The target is the endoribonuclease YbeY from a Candidatus Fermentithermobacillaceae bacterium: MSDLAVELVCMCLEREGRGDRRWEVSVLFTSDAFIAELNREYRGIDGPTDVLSFALSEGEDSGFNEIEGMPDVLGDIVISLDTARAQARSAGKTLEEEIGLLLTHGTLHLLGYDHDTPPKEAAMWGRQDEILSAHFSGKRT

The starting design is a 77-residue minibinder: MRVVKERPKGKEYPNLYMRIFELDDEGEVTAPYELPPDGDEVIYVRNPSPEEREEARRALLEELARMRGRRVRRSRR

Structure prediction before any mutation:
Amino acid sequence: MSDLAVELVCMCLEREGRGDRRWEVSVLFTSDAFIAELNREYRGIDGPTDVLSFALSEGEDSGFNEIEGMPDVLGDIVISLDTARAQARSAGKTLEEEIGLLLTHGTLHLLGYDHDTPPKEAAMWGRQDEILSAHFSGKRT
Amino acid sequence: MRVVKERPKGKEYPNLYMRIFELDDEGEVTAPYELPPDGDEVIYVRNPSPEEREEARRALLEELARMRGRRVRRSRR
């Protein structure tokens, strides 16, 4: 699971033209109960969700210092394994495929993608499909 | 117990630093995992000692505190 996270986050960064900078990303794999508390606290929504991403605020971007050797913080990705297992079963997918989708989705959010309009949704889903296809096609044979 | 393993052959992550936490049902970090920058190895802690659990909990709490200053984005739903 952790190796999958490293590969997919790296692939997202490379395919989005961000692979030439040093990035810091954290990932939390947790339960429905844990992510529901975050969902309530940060979004005001009761109940769990599959993934939350926490991107740098605009204020932090304006405060960036050029510190030699230190990675830039991209953000955090929090995934509920309980929801991921349920969604994988419902979709007839492996858990690895579902976790891979959630990791890719979360990382694209950290890179500035969103899906609040139909054109943005189409663009984001298209990039997800490209990245997931590239990653999982190596497992076909 | 701290476990060190080589990165997968032919895979390079030269510009990525990652910390990965997996929580059990009680909120404890079970297997902290780190991809250090510039390293050829991944650092993985299996069956962490009490001190390693405390370090992992402290690191998680620091990351949760850093999240308070960030913009939350939701998933597909």

The site centers on a strand of the target, W23 to F29, which pairs through backbone hydrogen bonds with the binder's first strand, L16 to L23. On one side, binder Y13, L16 and M18 rest against the target helix carrying V6, V9 and C10. On the other, the binder's helix covers target L28, F34 and F54, and its arginine-rich tail runs toward target H105, H109 and H115.

All structures and binding effects here are computed estimates that await experimental confirmation. Each variant is built on and compared with the reference, the best design so far.

## Variant 1

L16→P/V72→R is predicted to destabilize the complex severely. In the starting design, binder L16 lies against target V9 and C10, and binder V72 against target Y42, R43 and F54. The variant cannot be placed reliably, so its contacts are unknown. Proline may distort the binder's first strand, or arginine may suit the valine's patch poorly, but this pair cannot separate the two.

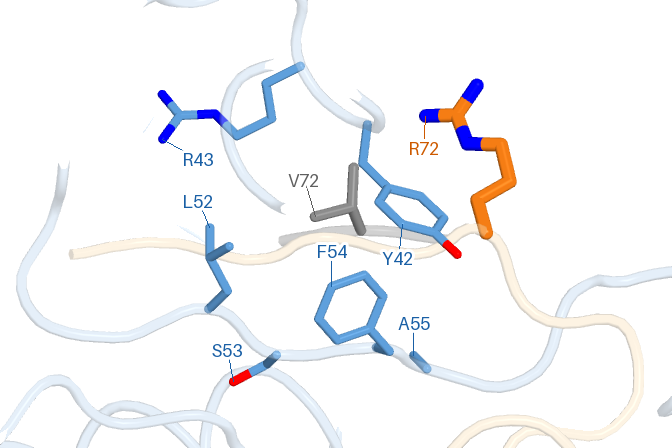
V72→R, with the variant laid onto the reference pose, shows the old side chain in gray, the new in orange, and target Y42, R43 and F54 in blue. Only one of the repeated predictions is pictured each time, with dashes for its possible hydrogen bonds; only those that persist from model to model count as bonds in the text.

## Variant 2

With Y13→F/L16→F/V72→L, predicted affinity falls. Binder Y13 loses its hydroxyl beside target V6, E7 and C10, while the other two side chains grow. No trustworthy pose emerges. The added bulk may fit poorly, though no single substitution can be blamed.

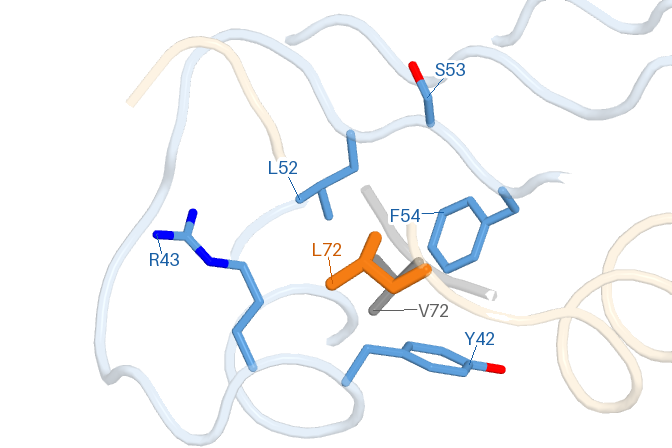
V72→L is shown beside target Y42, R43 and F54.

## Variant 3

N15→G/F21→W is predicted to bind more tightly. Binder N15 hydrogen-bonds to the backbone of target G19 and W23, whereas glycine only grazes target R22, W23 and P71. At binder position 21, tryptophan keeps the backbone bonds to target V27 and F29 but leans on S26 instead of L28.

Glycine may relax the loop entering the strand, or the larger ring may cover the target's sheet better. Both substitutions pass into the new reference.

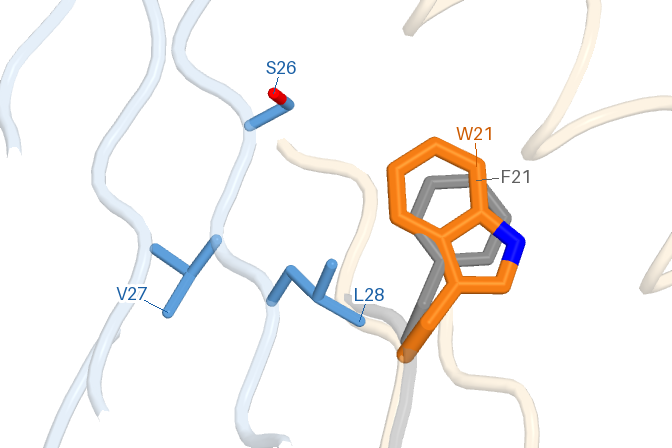
F21→W is shown with target S26, V27 and L28.

## Variant 4

E12→A leaves predicted affinity essentially unchanged. This binder loop glutamate only brushes target C10 and E14, and alanine retains a faint contact with E14. Removing an acid near another acid might seem helpful, but the contact is probably too loose to matter. The substitution is not kept.

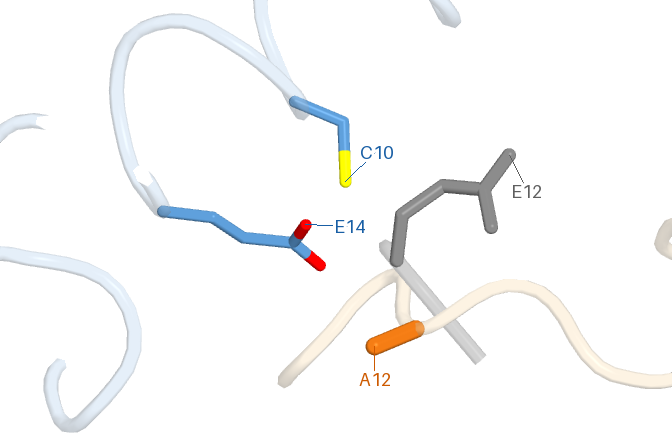
E12→A is shown near target C10 and E14.

## Variant 5

E12→A/P14→E is expected to bind about as well as the reference, which stays. Binder A12 now rests on target E14, and the new glutamate skims target R22, where proline has no steady partner. Binder L16 meanwhile loses target V9. These small shifts seem to bring no net benefit.

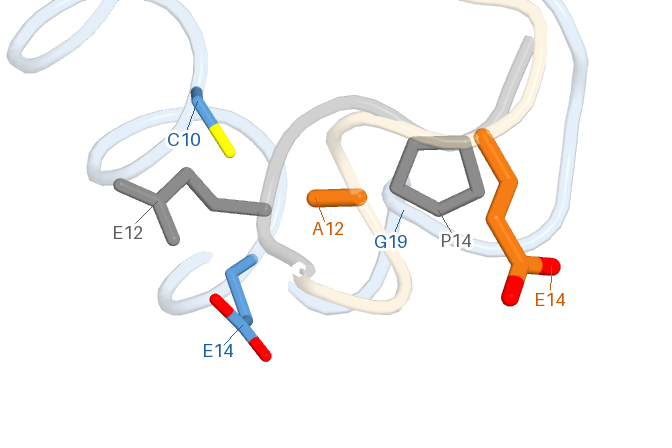
E12→A/P14→E is shown with target C10, E14 and G19.

## Variant 6

Predicted affinity holds steady with E12→A/V72→R, and neither substitution is retained. Binder A12 remains marginal. R72 leaves the valine's patch of target Y42, R43, L52 and F54 to lie on A55 and L56, and binder R70 trades target F54 for V73.

The tail apparently accommodates arginine by rearranging. This makes L16→P the likelier cause of variant 1's outcome, although the backgrounds differ.

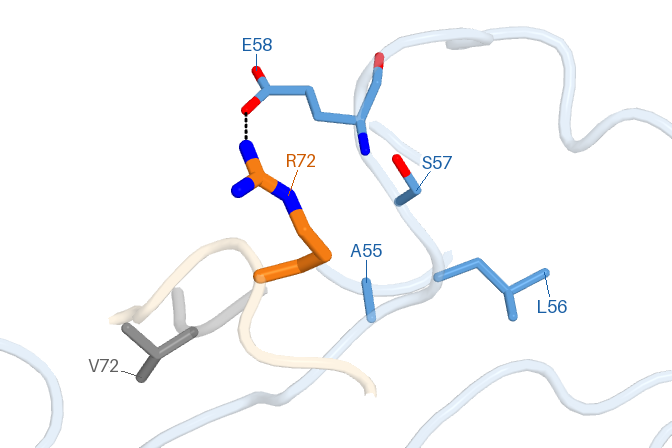
V72→R is shown near target A55, L56, S57 and E58, with the old binder laid onto the new pose.

## Variant 7

E12→I/E22→W/L23→S is expected to be a much weaker binder. In the reference, binder E22 touches target F29 and L81, while binder L23 nestles among target L28, T30 and F34 and bonds to the backbone of F29.

Serine would remove most of that hydrophobic packing, and tryptophan could crowd the end of the strand. Both are inferences, since the variant has no reliable pose, and isoleucine at position 12 may also contribute.

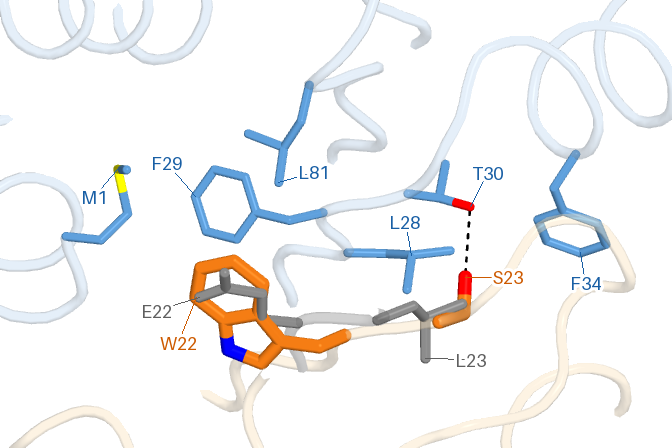
E22→W/L23→S is shown with target L28, F29, T30, F34 and L81.

## Variant 8

E12→A/S75→A is predicted neither to stabilize nor to destabilize the complex, so the reference stands. Binder position 12 stays peripheral. Binder S75 makes only glancing contact with target T49, D50, V51 and H105, and alanine does much the same, also brushing H115. The hydroxyl appears dispensable.

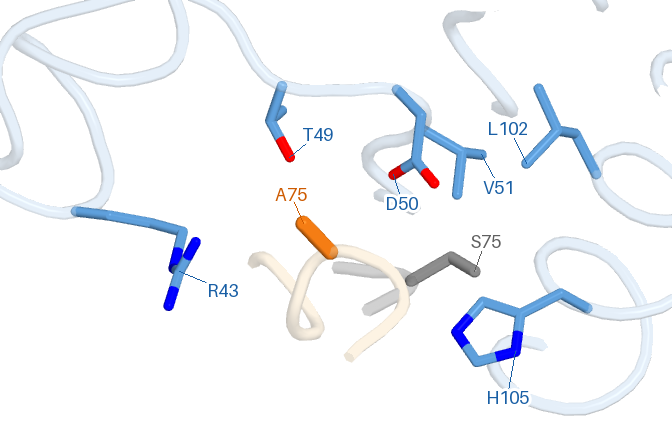
S75→A is shown among target T49, D50, V51 and H105.

## Variant 9

Predicted affinity falls sharply with Y17→F/R19→L/S75→F. In the reference, binder Y17 lies against target E24 and P71, and binder R19 forms a salt bridge with the same E24.

The variant's placement is uncertain, but leucine cannot make that bridge and phenylalanine lacks tyrosine's hydroxyl, so the target's acid may be left in less polar surroundings. A bulky ring at position 75 could also obstruct the binder's tail.

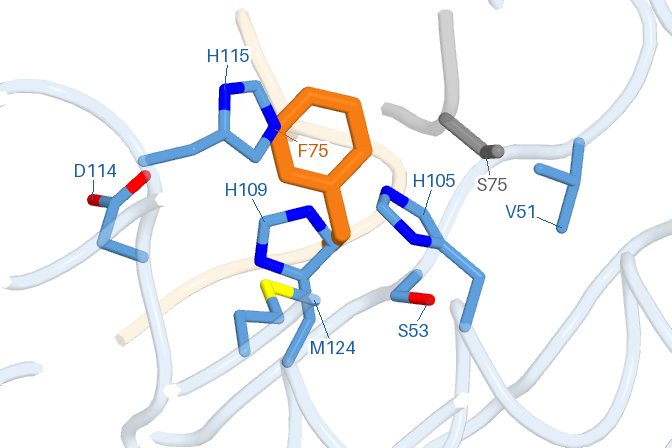
S75→F is shown near target H105, H109 and H115, with the variant laid onto the reference pose.

## Variant 10

G69→R has no appreciable effect on predicted affinity and is not kept. The glycine, near the end of the binder's helix, makes a backbone hydrogen bond to target S57, whereas arginine finds no lasting partner. That bond seems to contribute little.

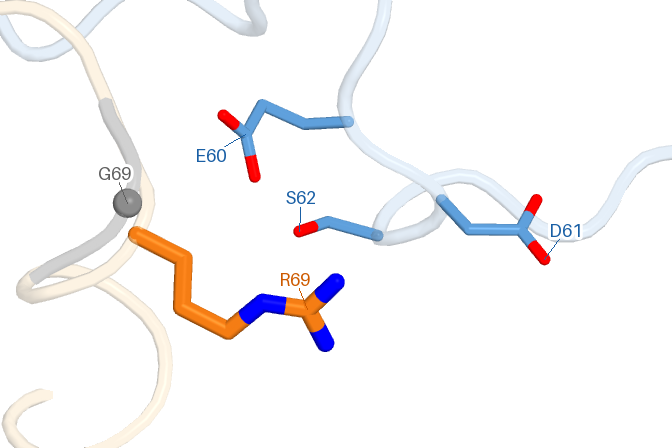
G69→R is shown with target E60, D61 and S62.

## Variant 11

E12→R/G15→A/R77→H is expected to reduce affinity. Binder R12 only grazes target E14, forming no salt bridge, and binder H77 lightly touches target D50 and Q87, where arginine has no steady contact. Binder A15 rests on target R22 and restores the backbone bond to W23. Binder P14 also gains packing, while P37 loses target P71.

The added contacts do not explain the result. A loop that prefers glycine at position 15 would fit both this and variant 3, but neither isolates it.

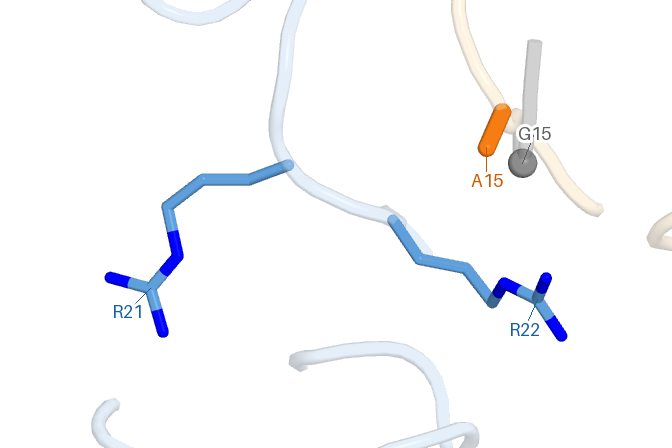
G15→A is shown beside target R21 and R22.

## Variant 12

S75→A alone is predicted to bind much like the reference. Alanine settles against target T49, which serine merely skims. As variant 8 suggests, either small side chain seems to serve, and serine stays in the reference.

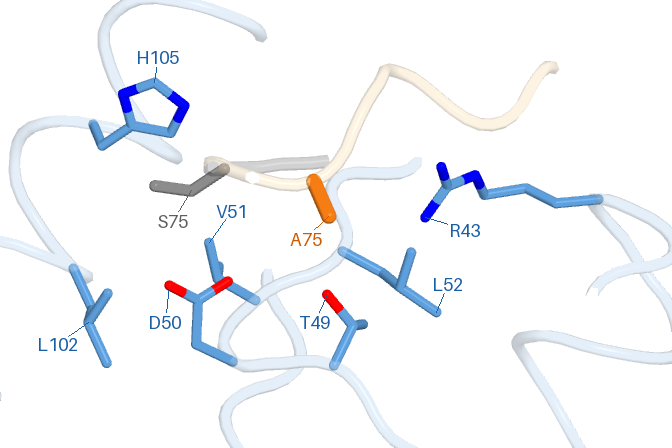
S75→A is shown with target T49, D50, V51 and L52.

## Variant 13

With R71→N, predicted affinity stays level and the reference is unchanged. Asparagine preserves the backbone bond to target A55 and the contact with S57 but gives up the salt bridge to E58. Ion pairs on loops often add little, because water competes for both charges, and that may apply here.

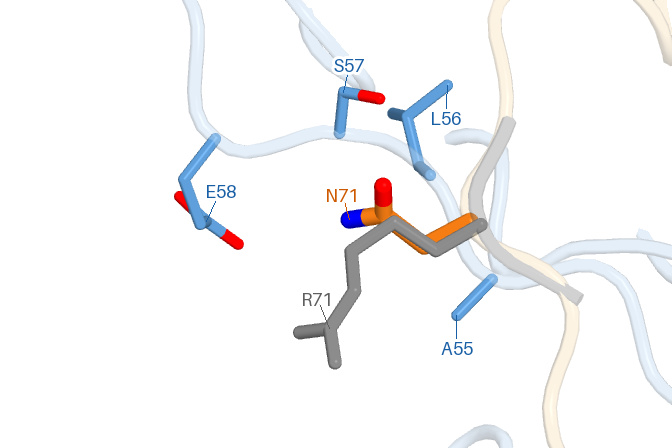
R71→N is shown alongside target A55, L56, S57 and E58.

## Variant 14

L60→A/R76→N is predicted to bind far more weakly. In the reference, L60 on the binder's helix presses against target L28, while binder R76 only brushes target D50, Q87 and H105.

No dependable pose is available for the variant. Shortening the leucine is the more plausible cause, as it could leave a hydrophobic gap between helix and sheet, but the tail substitution cannot be excluded.

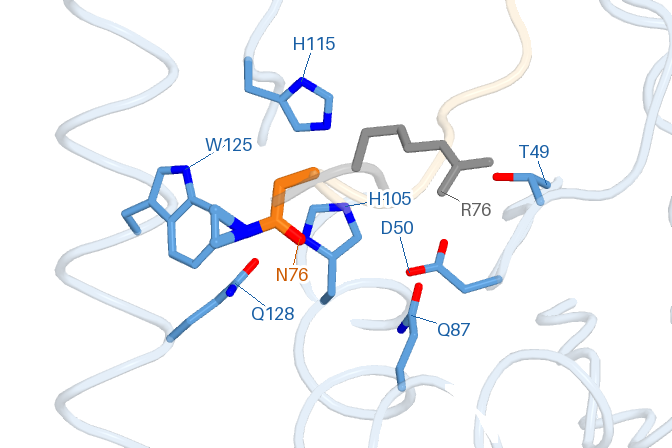
R76→N is shown near target D50, Q87 and H105.

## Variant 15

P14→E/G69→E/S75→A is expected to enhance affinity. Neither new glutamate has a steady target contact, and position 69 loses its backbone bond to target S57. The tail shifts, however: binder A75 now sits on target Y42, R43 and F54, the patch that binder V72 covers in the reference. Binder M67 also gains target Y42, while some packing is lost elsewhere, including that of binder W21 on target S26.

S75→A alone and P14→E with E12→A are both predicted to be neutral, so the gain may depend on G69→E or on the combination. All three enter the new reference.

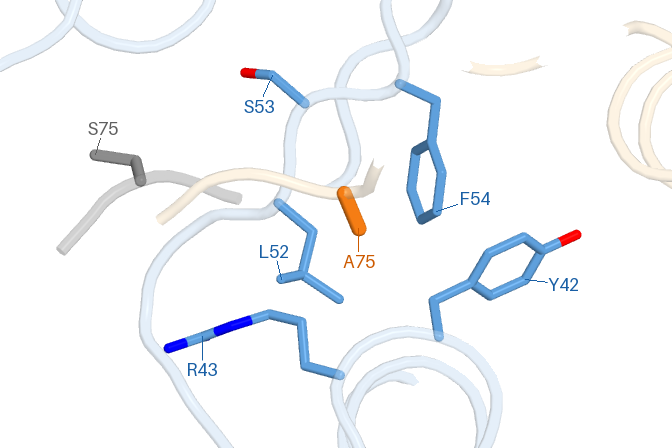
S75→A is shown with target Y42, R43 and F54, with the old binder laid onto the new pose.

## Variant 16

Predicted affinity rises with P32→F, which joins the reference. Neither side chain at this position in the binder's second strand touches the target steadily. Binder Y33 even loses its hydrogen bond to target D3, and binder R74 its salt bridge to target D114, so contacts do not account for the gain. Phenylalanine generally suits strands better than proline and may steady the binder's own fold.

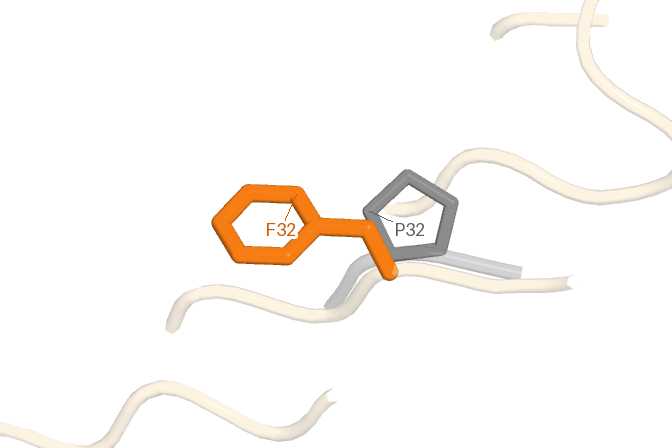
P32→F is shown with no target residue close enough to be drawn.

## Variant 17

W21→Y is predicted to destabilize the complex. Tyrosine keeps the backbone bonds to target V27 and F29 and touches L28, as the original phenylalanine does. Binder R19 and L64 gain packing on target E24 and F34, respectively, so the contacts offer no clear explanation. This single substitution does show a predicted preference for tryptophan over tyrosine, perhaps because its larger ring fills the space better.

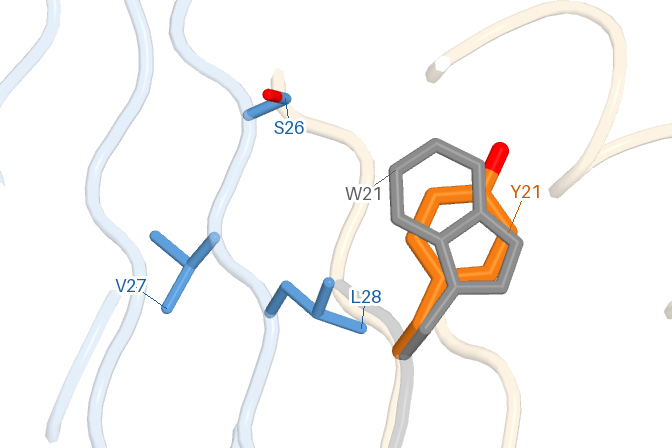
W21→Y is shown beside target S26, V27 and L28.

## Variant 18

E12→Y/E22→F is expected to reduce affinity greatly. Binder E12, which by now rests on target C10 and E14, becomes a tyrosine spanning target L13, E14, R18 and G19. Binder F22 keeps target F29 and adds M1.

Elsewhere, binder A75 loses target Y42 and F54. The rings may win local contacts at the expense of the overall fit. Variant 7 also enlarges the hydrophobic surface at both positions, and neither variant tells their effects apart.

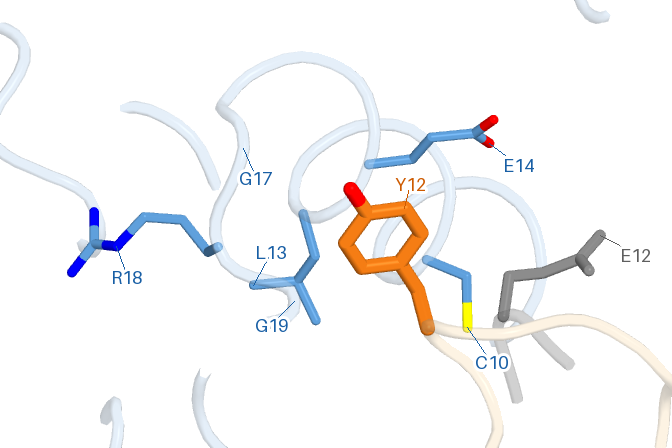
E12→Y is shown with target L13, E14, R18 and G19.

## The final design

The best design is variant 16, carrying P14→E/N15→G/F21→W/P32→F/G69→E/S75→A: MRVVKERPKGKEYEGLYMRIWELDDEGEVTAFYELPPDGDEVIYVRNPSPEEREEARRALLEELARMRERRVRRARR

It is predicted to bind far more tightly than the starting design, and its interface is modelled with confidence.

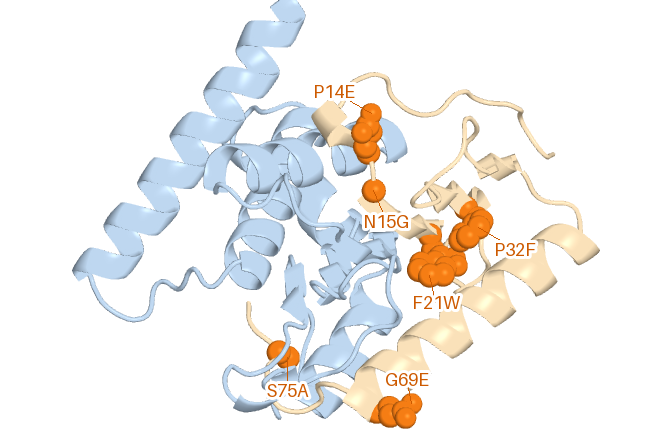
The final complex shows the target in pale blue and the binder in pale orange, with side chains that differ from the start as orange spheres.

The predictions favor a binder whose strand pairs with target W23 to F29 through positions 17, 19, 21 and 23, with tryptophan at 21. Hydrophobic binder residues L16, M18 and I20 face the target's first helix, while L23 and L60 cover target L28. Binder R19 and R66 supply positive charge for target E24. In the tail, a small A75 fits against target Y42, R43 and F54, and binder R76 and R77 pair with target D114 and D50. Many of these roles rest on modelled contacts or combined substitutions rather than isolated tests.

Away from the main contacts, the predictions favor phenylalanine over proline at binder position 32 and, less certainly, glycine at 15 and glutamate at 69. They argue against combinations that put proline in the pairing strand, shrink L23 or L60, remove the charge at 19, or place bulky hydrophobic residues at both 12 and 22, even when those residues add contacts.